The target is the nucleoid-associated protein GbCGDNIH1_0260, a member of a broad class of bacterial proteins that bind DNA; the sequence shown may be one domain of it.

Target sequence: MKNLAGLMKQASQMQAKMGEMQAKLETVEAEGSAGAGMVTVTLNGKGDLRRLHIDPKLADPAETEMLEDLIVAAHNDAKKKIETMAAEEMQKVTGGLNLPAGMKLPF

The site combines helices and a strand. The helices contribute M21, K24, L25, E26, T27, K81, M85, E89 and K92, and the strand contributes V28, E29 and A30. Greasy side chains therefore sit among both acidic and basic ones.

The binder is a nanobody, numbered sequentially along the chain shown, not by an antibody scheme.

Starting binder sequence: QVQLVESGGGLVQAGDSLRLSCAASGRTSSLKQMAWFRQAPGKEREFVAAIELKLGIKYYADSVRGRFTISKDNAKNTVNLRMNSLKSEDTAIYYCAAYEELQSILNFDPEKVAYWGQGTQVTVSS

Predicted structure:
């Protein structure tokens, strides 16, 4: 079997799709929340924090530990949504690749 | 079957804001994403924004990112597009679209849209 050139072309096309996906992730947004919506966090698809909203009722100096916990929870909620979307996108990119049986991608 | 009805179009001046709404009715439980497309005279229909209905993940075309915000109201089965800082280039017929299959962030293909609205005209004058 002498199909190395075809396999390398497929790998190059996959790498190009991965690069395009990485660039598009900047345009994707997910919002996470905690405390019944009193804290919300917005991340983009690369995990960058774009917005944080805290209900003013939580601005109590005696309860800073609770606010900190809610921010972490809201961030983790948004991150989980991003990870779910990213996994689904990866499946679409790799699931569309026709590989001969038994062959594996180099990455 | 699903019906989509757009509202909120109109004539505005550059720099103004406008809010479009799309109400979905019928068997909406099969829908996975809702989107806005637009078509300017003499051009092909182009993707504007989308929202994934389960997780609320939002996607934007580069030309509108930072100016437009898509959102959903689950209680009313309504998807909204808030358009800020409008430009004459935003003049188009805006179409609500619904997908029954999740689309890749790489391509929101208009040919895979399951349901289209009738469109609402947005005209931005200088």
């Amino acid at each position: 079997m002498k199909n190395l050139a075809g396999l390398m072309k497929q790998a190059s096309q996959m790498q190009a799709k991965m690069g395009e996906m990485q660039a598009k992730l900047e345009t994707v947004e997910a919002e996470g929340s905690a405390g019944a919506g009193m804290v919300t966090v917005t991340l983009n698809g690369k995990g960058d924090l774009r917005r944080l909203h805290i209900d003013p009722k939580l601005a109590d100096p005696a309860e800073t530990e609770m606010l900190e916990d809610l921010i972490v929870a809201a961030h983790n909620d948004a991150k989980k949504k991003i990870e779910t979307m990213a996994a689904e996108e990866m499946q679409k990119v790799t699931g569309g690749l026709n590989l001969p049986a038994g062959m594996k991608l180099p990455f | 079957q699903v019906q989509l009805v757009e509202s909120g179009g109109g004539l505005v001046q550059a720099g103004d804001s406008l809010r479009l709404s799309c109400a979905a009715s019928g068997r909406t439980s099969s829908l996975k994403q809702m989107a806005w497309f637009r078509q300017a005279p003499g051009k092909e229909r182009e993707f504007v924004a989308a929202i994934e209905l389960k997780l609320g993940i939002k996607y934007y075309a580069d030309s509108v990112r930072g100016r437009f915000t898509i959102s959903k109201d689950n209680a009313k089965n309504t998807v909204n597009l808030r358009m800020n800082s409008l430009k004459s280039e935003d003049t188009a017929i805006y179409y609500c679209a619904a997908y029954e299959e999740l689309q890749s962030i790489l391509n929101f293909d208009p040919e895979k849209v399951a349901y289209w609205g009738q469109g609402t005209q947005v005209t931005v004058s200088s």

In the starting model, CDR2 lies along the strand and the K81 helix: L55 rests on target T84, I57 on K81 and M85, and Y59 on V28, while the backbone of K58 pairs with that of E29. In CDR3, the backbones of L102 and Q103 hydrogen-bond to K92, S104 hydrogen-bonds to E89, I105 nestles among K24, L25, V28 and E89, and L106 covers E20 and M21. Framework R65 touches T27.

No measured affinities support the outcomes below: they are computed predictions, as are the structures. Each round is compared with the reference, meaning the best design so far.

## Round 1: L55N + L102I + S104D + L106F

The combination L55N + L102I + S104D + L106F strongly underperforms the reference in silico, which stays as it was. The binder's L55 had rested on target T84, L102 had hydrogen-bonded to K92 through its backbone, S104 had bonded to E89, and L106 had covered E20 and M21. The model finds no dependable placement for the new side chains. One plausible contributor is S104D, which brings a negative charge towards the acidic E89, but the changes are not separated.

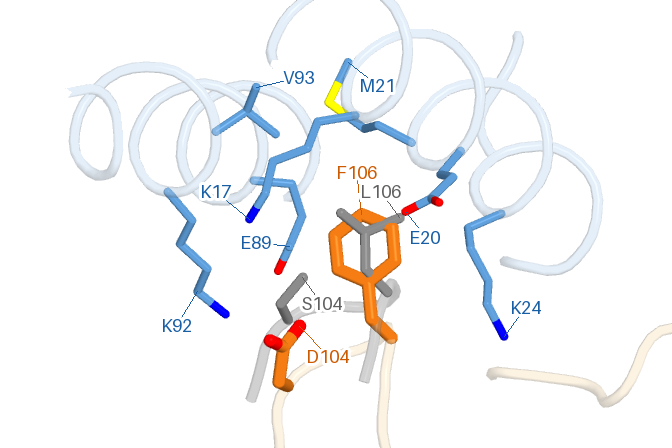
Binder changes L106F and S104D, with the old side chains in gray, the new ones in orange and target residues including M21, K24, E89 and K92 in blue. Only one of the repeated predictions is pictured each time, with dashes for its possible hydrogen bonds; the text goes by what most predictions agree on, which may be fewer bonds.

## Round 2: I105V

I105V, made alone, is predicted to strengthen binding, and it is carried into the reference. The binder's I105 sits in CDR3 against target K24, L25, V28 and E89. V105 keeps its hold on K24, V28 and E89, along with the backbone hydrogen bond to E89, and gives up only L25. Nearby, I57 gains contact with A30. The smaller side chain may simply fit this spot more easily.

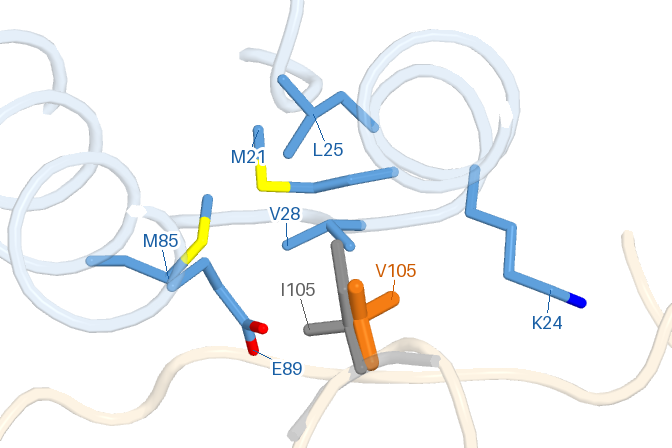
Binder change I105V beside target K24, L25, V28 and E89.

## Round 3: L55E + I57M + S104W

L55E + I57M + S104W is predicted to be highly damaging, so the reference is kept. In it, the binder's L55 lies against target K81 and T84, I57 against A30, K81 and M85, and S104 hydrogen-bonds to E89. With all three replaced, the predicted interface can no longer be trusted. Tryptophan is much larger than serine and may crowd the place beside E89, though this round cannot say which change matters most.

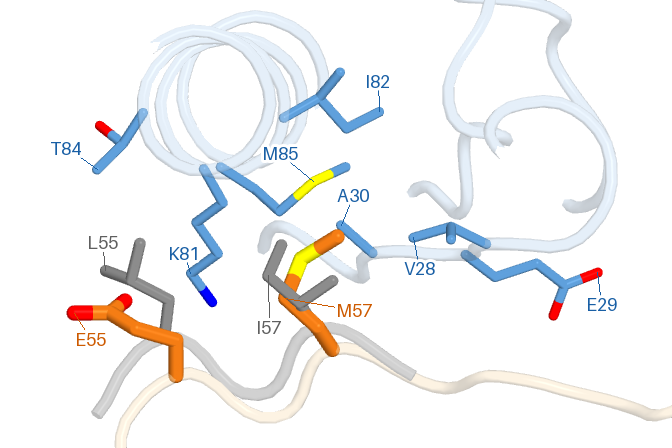
Binder changes I57M and L55E near target A30, K81, T84 and M85.

## Round 4: Q103E

On its own, Q103E underperforms the reference in silico, by a plain margin, and is not kept. The binder's Q103 hydrogen-bonds to target K92 through its backbone, and E103 does the same. The listed contact is unchanged, so it does not explain the drop.

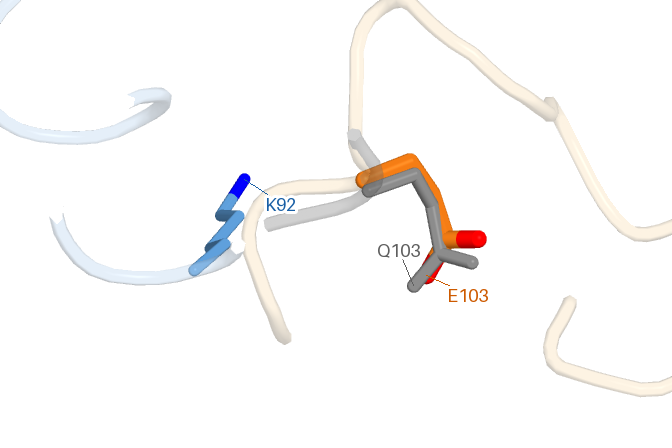
Binder change Q103E beside target K92.

## Round 5: Q33Y + K54E + L55E + L102V

Q33Y + K54E + L55E + L102V is predicted to be advantageous, and all four changes enter the reference. The clearest new contact is at position 55: the leucine had lain against target K81 and T84, whereas E55 forms a salt bridge with K81 and a backbone hydrogen bond to it. Opposite charges make that a sensible pairing. Binder Y60 also gains hydrogen bonds and packing at T27.

There are costs: I57 loses A30 and M85, and V105 loses K24. Positions 33 and 54 have no steady target contact before or after, and L102 gives up only a marginal one. The gain belongs to the set, not to any single change.

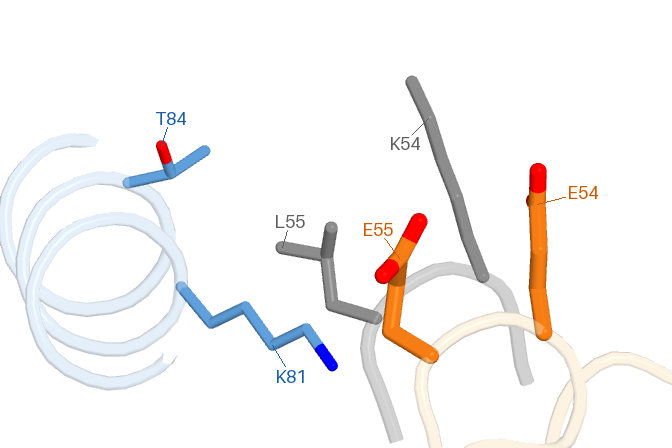
Binder changes L55E and K54E near target K81 and T84.

## Round 6: I57R + Q103K + S104D

I57R + Q103K + S104D is predicted to weaken binding severely, and the reference stands. There, the binder's I57 rests on target K81, Q103 bonds to K92 through its backbone, and S104 bonds to E89. None of these contacts can be assigned reliably in the variant. R57 and K103 would each bring positive charge near a target lysine, which is a likely source of repulsion.

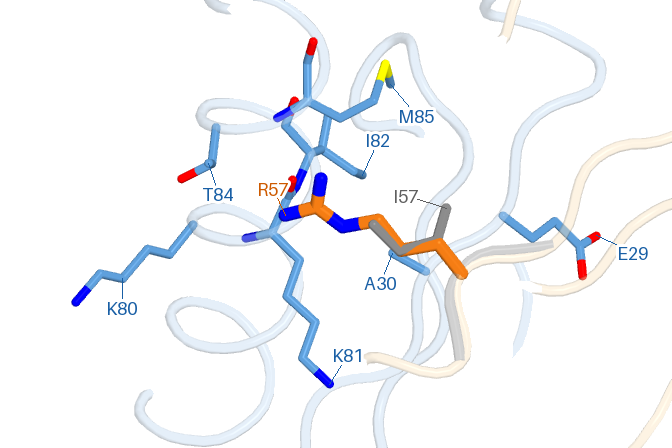
Binder change I57R, laid onto the earlier design's pose, near target E29, K81 and M85.

## Round 7: E55I + I57M + L106I

E55I + I57M + L106I underperforms the reference, a clear loss but not a collapse, and is set aside. I55 still touches target K81, but the binder's salt bridge and backbone hydrogen bond there are gone. M57 reaches further than I57 did, touching A30 and M85 as well as K81. I106 keeps M21, K24 and the backbone bond to K24, trading E89 for E20. Losing the charge pairing at K81 may outweigh the extra greasy contact.

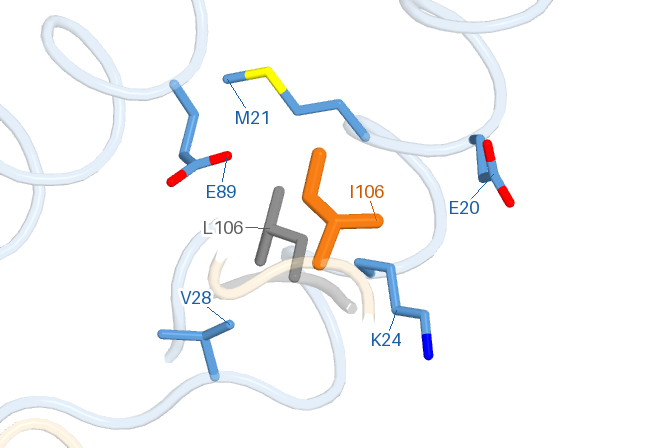
Binder change L106I near target E20, M21, K24 and E89.

## Round 8: K58Y + Y59E + Q103E + S104W

K58Y + Y59E + Q103E + S104W is predicted to be very damaging, and the reference does not move. Yet several contacts look richer. Binder Y58 keeps the backbone pairing with target E29 and adds hydrogen bonds to E29 and R51, while E59 forms a salt bridge with K24.

Against that, W104 swaps the hydrogen bond to E89 for packing on K17, M21, K92 and V93, E103 keeps only a faint touch on K92, and Y60 loses its contacts with T27. The added contacts apparently do not make up for those losses.

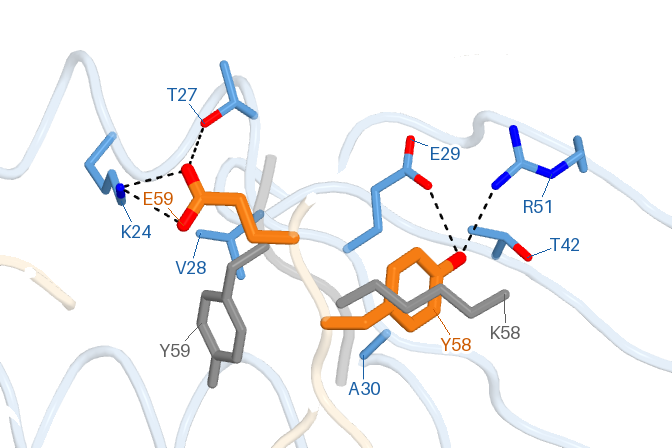
Binder changes K58Y and Y59E near target K24, T27, E29 and R51.

## Round 9: Y59L + Q103L + V105I + L106Y

Y59L + Q103L + V105I + L106Y falls far behind the reference in silico and is dropped. In the reference, binder Y59 covers target V28, Q103 bonds to K92, V105 sits on M85 and E89, and L106 lies over M21, K24 and E89. After the changes, the model offers no reliable arrangement to compare. Three of the four positions are in CDR3, and altering side-chain size at neighbouring sites may disturb their shared fit.

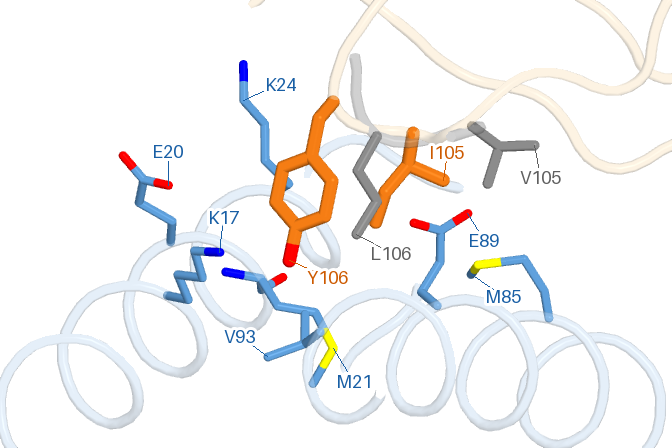
Binder changes L106Y and V105I near target M21, K24, M85 and E89.

## Round 10: E111A

E111A is predicted to be tolerated: it performs about the same as the reference, which is left unchanged. The binder's E111 is in CDR3 but has no steady contact with the target, and neither does A111. Removing a charged side chain that does not touch the target would be expected to matter little.

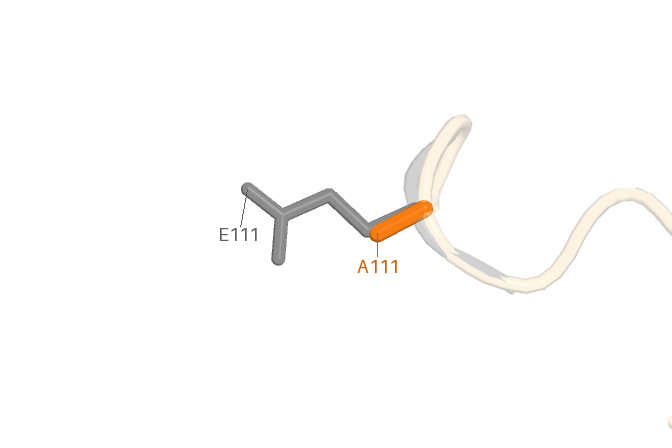
Binder change E111A, with no target residue close enough to be drawn.

## Round 11: E55G + I57Y + Y59I + S104L

E55G + I57Y + Y59I + S104L is predicted to weaken binding by a wide margin, so nothing is carried forward. G55 has no side chain to answer the charge of target K81, and L104 has no polar group to replace the binder serine's hydrogen bond to E89. I57 and Y59, which had covered K81 and V28, change too. The variant's own contacts are too uncertain to read, and the losses cannot be shared out.

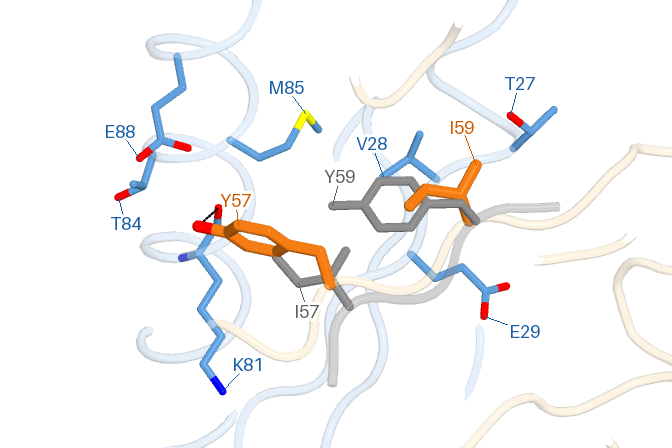
Binder changes I57Y and Y59I near target V28, E29, K81 and M85.

## Round 12: K58N + Y59I + V105L + L106A

K58N + Y59I + V105L + L106A strongly underperforms, leaving the reference in place. The binder's K58 pairs with target E29 through its backbone, Y59 covers V28, V105 touches M85 and E89, and L106 spans M21, K24 and E89. No trustworthy interface is predicted once they change. Alanine is much smaller than leucine and would probably leave the M21 area poorly filled, but three other changes came with it.

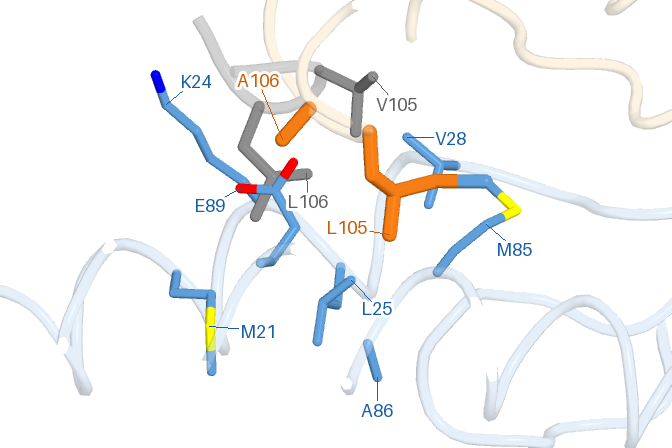
Binder changes V105L and L106A near target M21, K24, M85 and E89.

## Round 13: E55D + Y59P + V105I + L106N

E55D + Y59P + V105I + L106N is predicted to be severely damaging and is rejected. D55 keeps the negative charge facing target K81 but on a shorter side chain, while N106 puts a polar group where the binder's leucine had met M21. The model cannot place the variant with confidence. Losing greasy surface at 106 is one likely problem; the separate effects remain unknown.

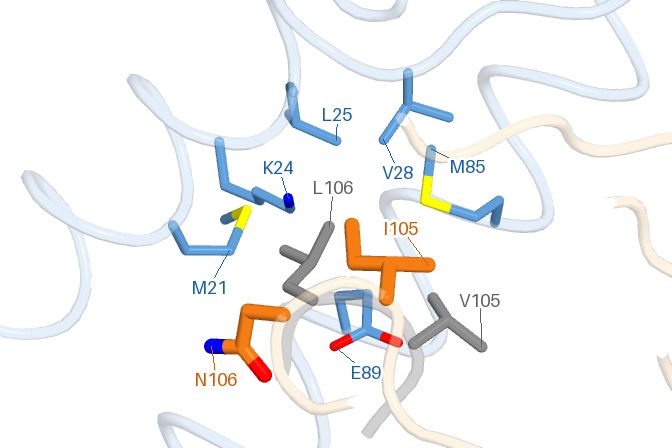
Binder changes V105I and L106N near target M21, K24, M85 and E89.

## Round 14: S104R

S104R, a single change, is predicted to weaken binding greatly, and the reference keeps its serine. Binder S104 hydrogen-bonds to target E89. Arginine could in principle attract that acidic residue, yet no dependable pose emerges. Its bulk, and its positive charge near K92, may be what the site resists. With nothing else altered, the loss can be tied to this position.

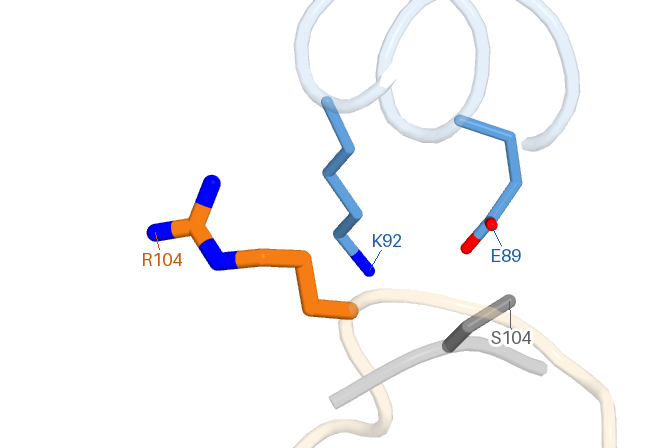
Binder change S104R, laid onto the earlier design's pose, near target E89 and K92.

## Round 15: S104F + V105I + L106W

S104F + V105I + L106W performs far worse than the reference in silico and is discarded. These three neighbours in the binder's CDR3 had met target E89, M85, M21 and K24 through a hydrogen bond from S104, packing by V105 and L106, and backbone bonds from both of the latter. All three side chains grow, and the interface is no longer predicted with any certainty. Crowding is a reasonable suspicion.

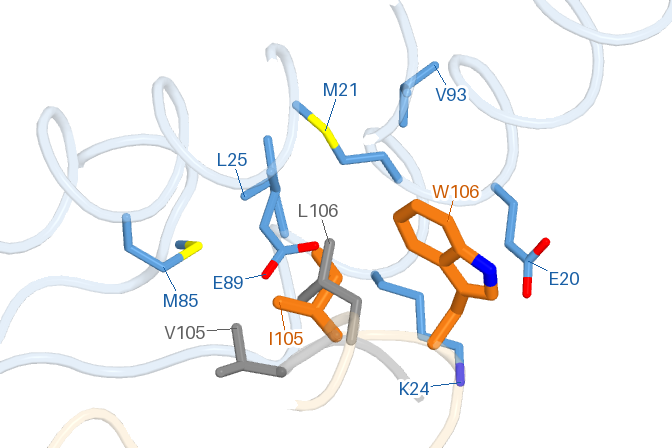
Binder changes L106W and V105I near target M21, K24, M85 and E89.

## Round 16: E52D + Q103E + K112E

E52D + Q103E + K112E outperforms the reference in silico, and all three changes are adopted. The listed contacts offer no explanation. Binder E103 makes the same backbone hydrogen bond to target K92 as Q103 did, and positions 52 and 112 have no steady target contact before or after. Q103E alone did worse in round 4, against an earlier reference, so its effect may depend on its surroundings.

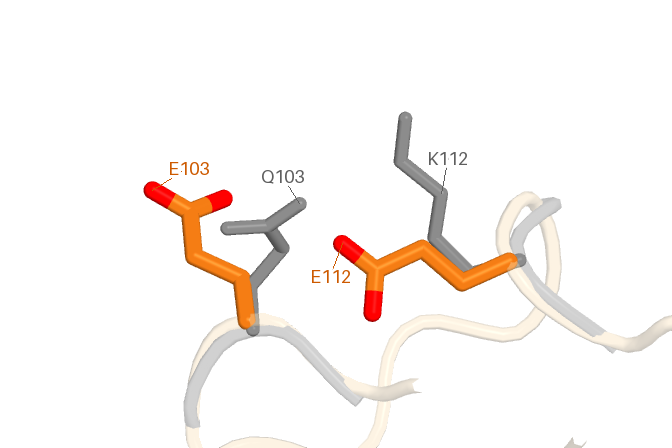
Binder changes Q103E and K112E, with no target residue close enough to be drawn.

## Round 17: G56S + Y59R + V105S

G56S + Y59R + V105S is predicted to be highly damaging, and the reference is retained. Binder R59 leaves target V28 and instead packs against and hydrogen-bonds to T27. S105 keeps the backbone bond to E89 and adds another hydrogen bond there, but loses its packing on M85. Elsewhere, R65 lets go of T27, and L106 loses its backbone bond to K24. Polar replacements at 59 and 105 probably give up useful greasy contact.

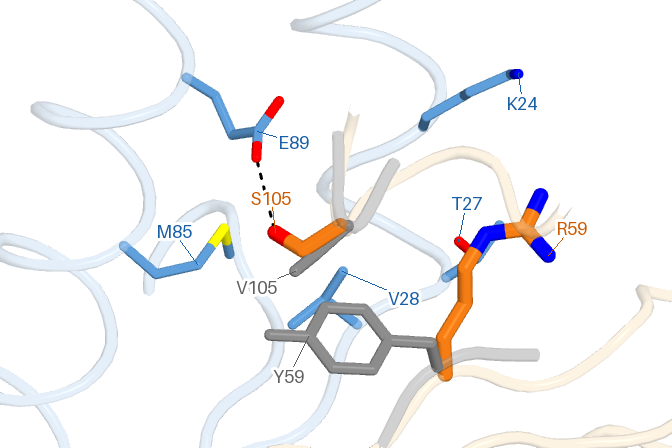
Binder changes Y59R and V105S near target T27, V28, M85 and E89.

## Round 18: K58I + E103L + S104V + N107F

K58I + E103L + S104V + N107F is predicted to weaken binding sharply, and the reference is not replaced. I58 and L103 keep their backbone bonds to target E29 and K92. F107 adds packing on E20 and K24. However, V104 has only slight contact with E89 in place of the binder serine's hydrogen bond, and the backbone bonds from E55 to K81 and from L106 to K24 disappear. Valine cannot supply the polar group that serine had.

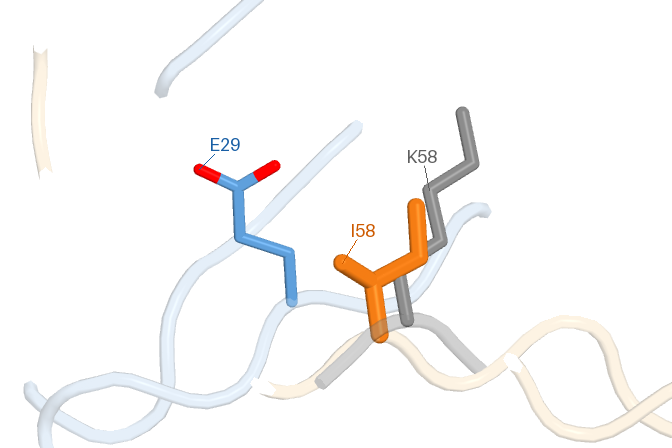
Binder change K58I beside target E29.

## The best design and what the target wants

The overall best is the reference set in round 16. It joins I105V, Q33Y, K54E, L55E, L102V, E52D, Q103E and K112E, and is predicted to bind far better than the starting design.

Best binder sequence: QVQLVESGGGLVQAGDSLRLSCAASGRTSSLKYMAWFRQAPGKEREFVAAIDLEEGIKYYADSVRGRFTISKDNAKNTVNLRMNSLKSEDTAIYYCAAYEEVESVLNFDPEEVAYWGQGTQVTVSS

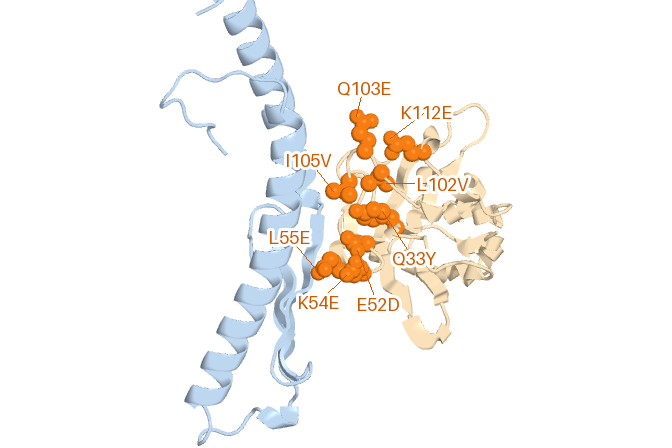
The whole final complex, with the target in pale blue, the binder in pale orange and the side chains that differ from the start as orange spheres.

The predictions favor a small, uncharged polar residue at binder position 104, where serine hydrogen-bonds to target E89. Arginine fails there alone, and every set containing aspartate, tryptophan, leucine, phenylalanine or valine also does badly.

Position 105 favors a compact greasy side chain against M85 and E89. Valine beats isoleucine in the one direct test; sets that restore isoleucine, or bring in leucine or serine, fare poorly. At 106, leucine remains the safest choice beside M21 and K24, although its replacements were never tested alone.

In CDR2, glutamate at 55 suits the positive K81, but it succeeded only within a set and failed within another. Isoleucine at 57 and tyrosine at 59 cover K81 and V28, and no set replacing either one did better. Position 58 works through backbone pairing with E29, which alone does not secure a good result. Y60 and R65, never varied, support the edge around T27, and R65 also forms a salt bridge with E26 in the final model.

Position 103 reaches K92 through its backbone, and the value of glutamate there depends on context. Position 111 tolerates alanine. The gains that came with changes at 33, 52, 54, 102 and 112 cannot be assigned to any one of them.

What to avoid, on these predictions, is bulk or charge at 104, polar replacements for the greasy contacts at 105 and 106, and judging a variant by added contacts alone: some sets gained contacts and still lost badly.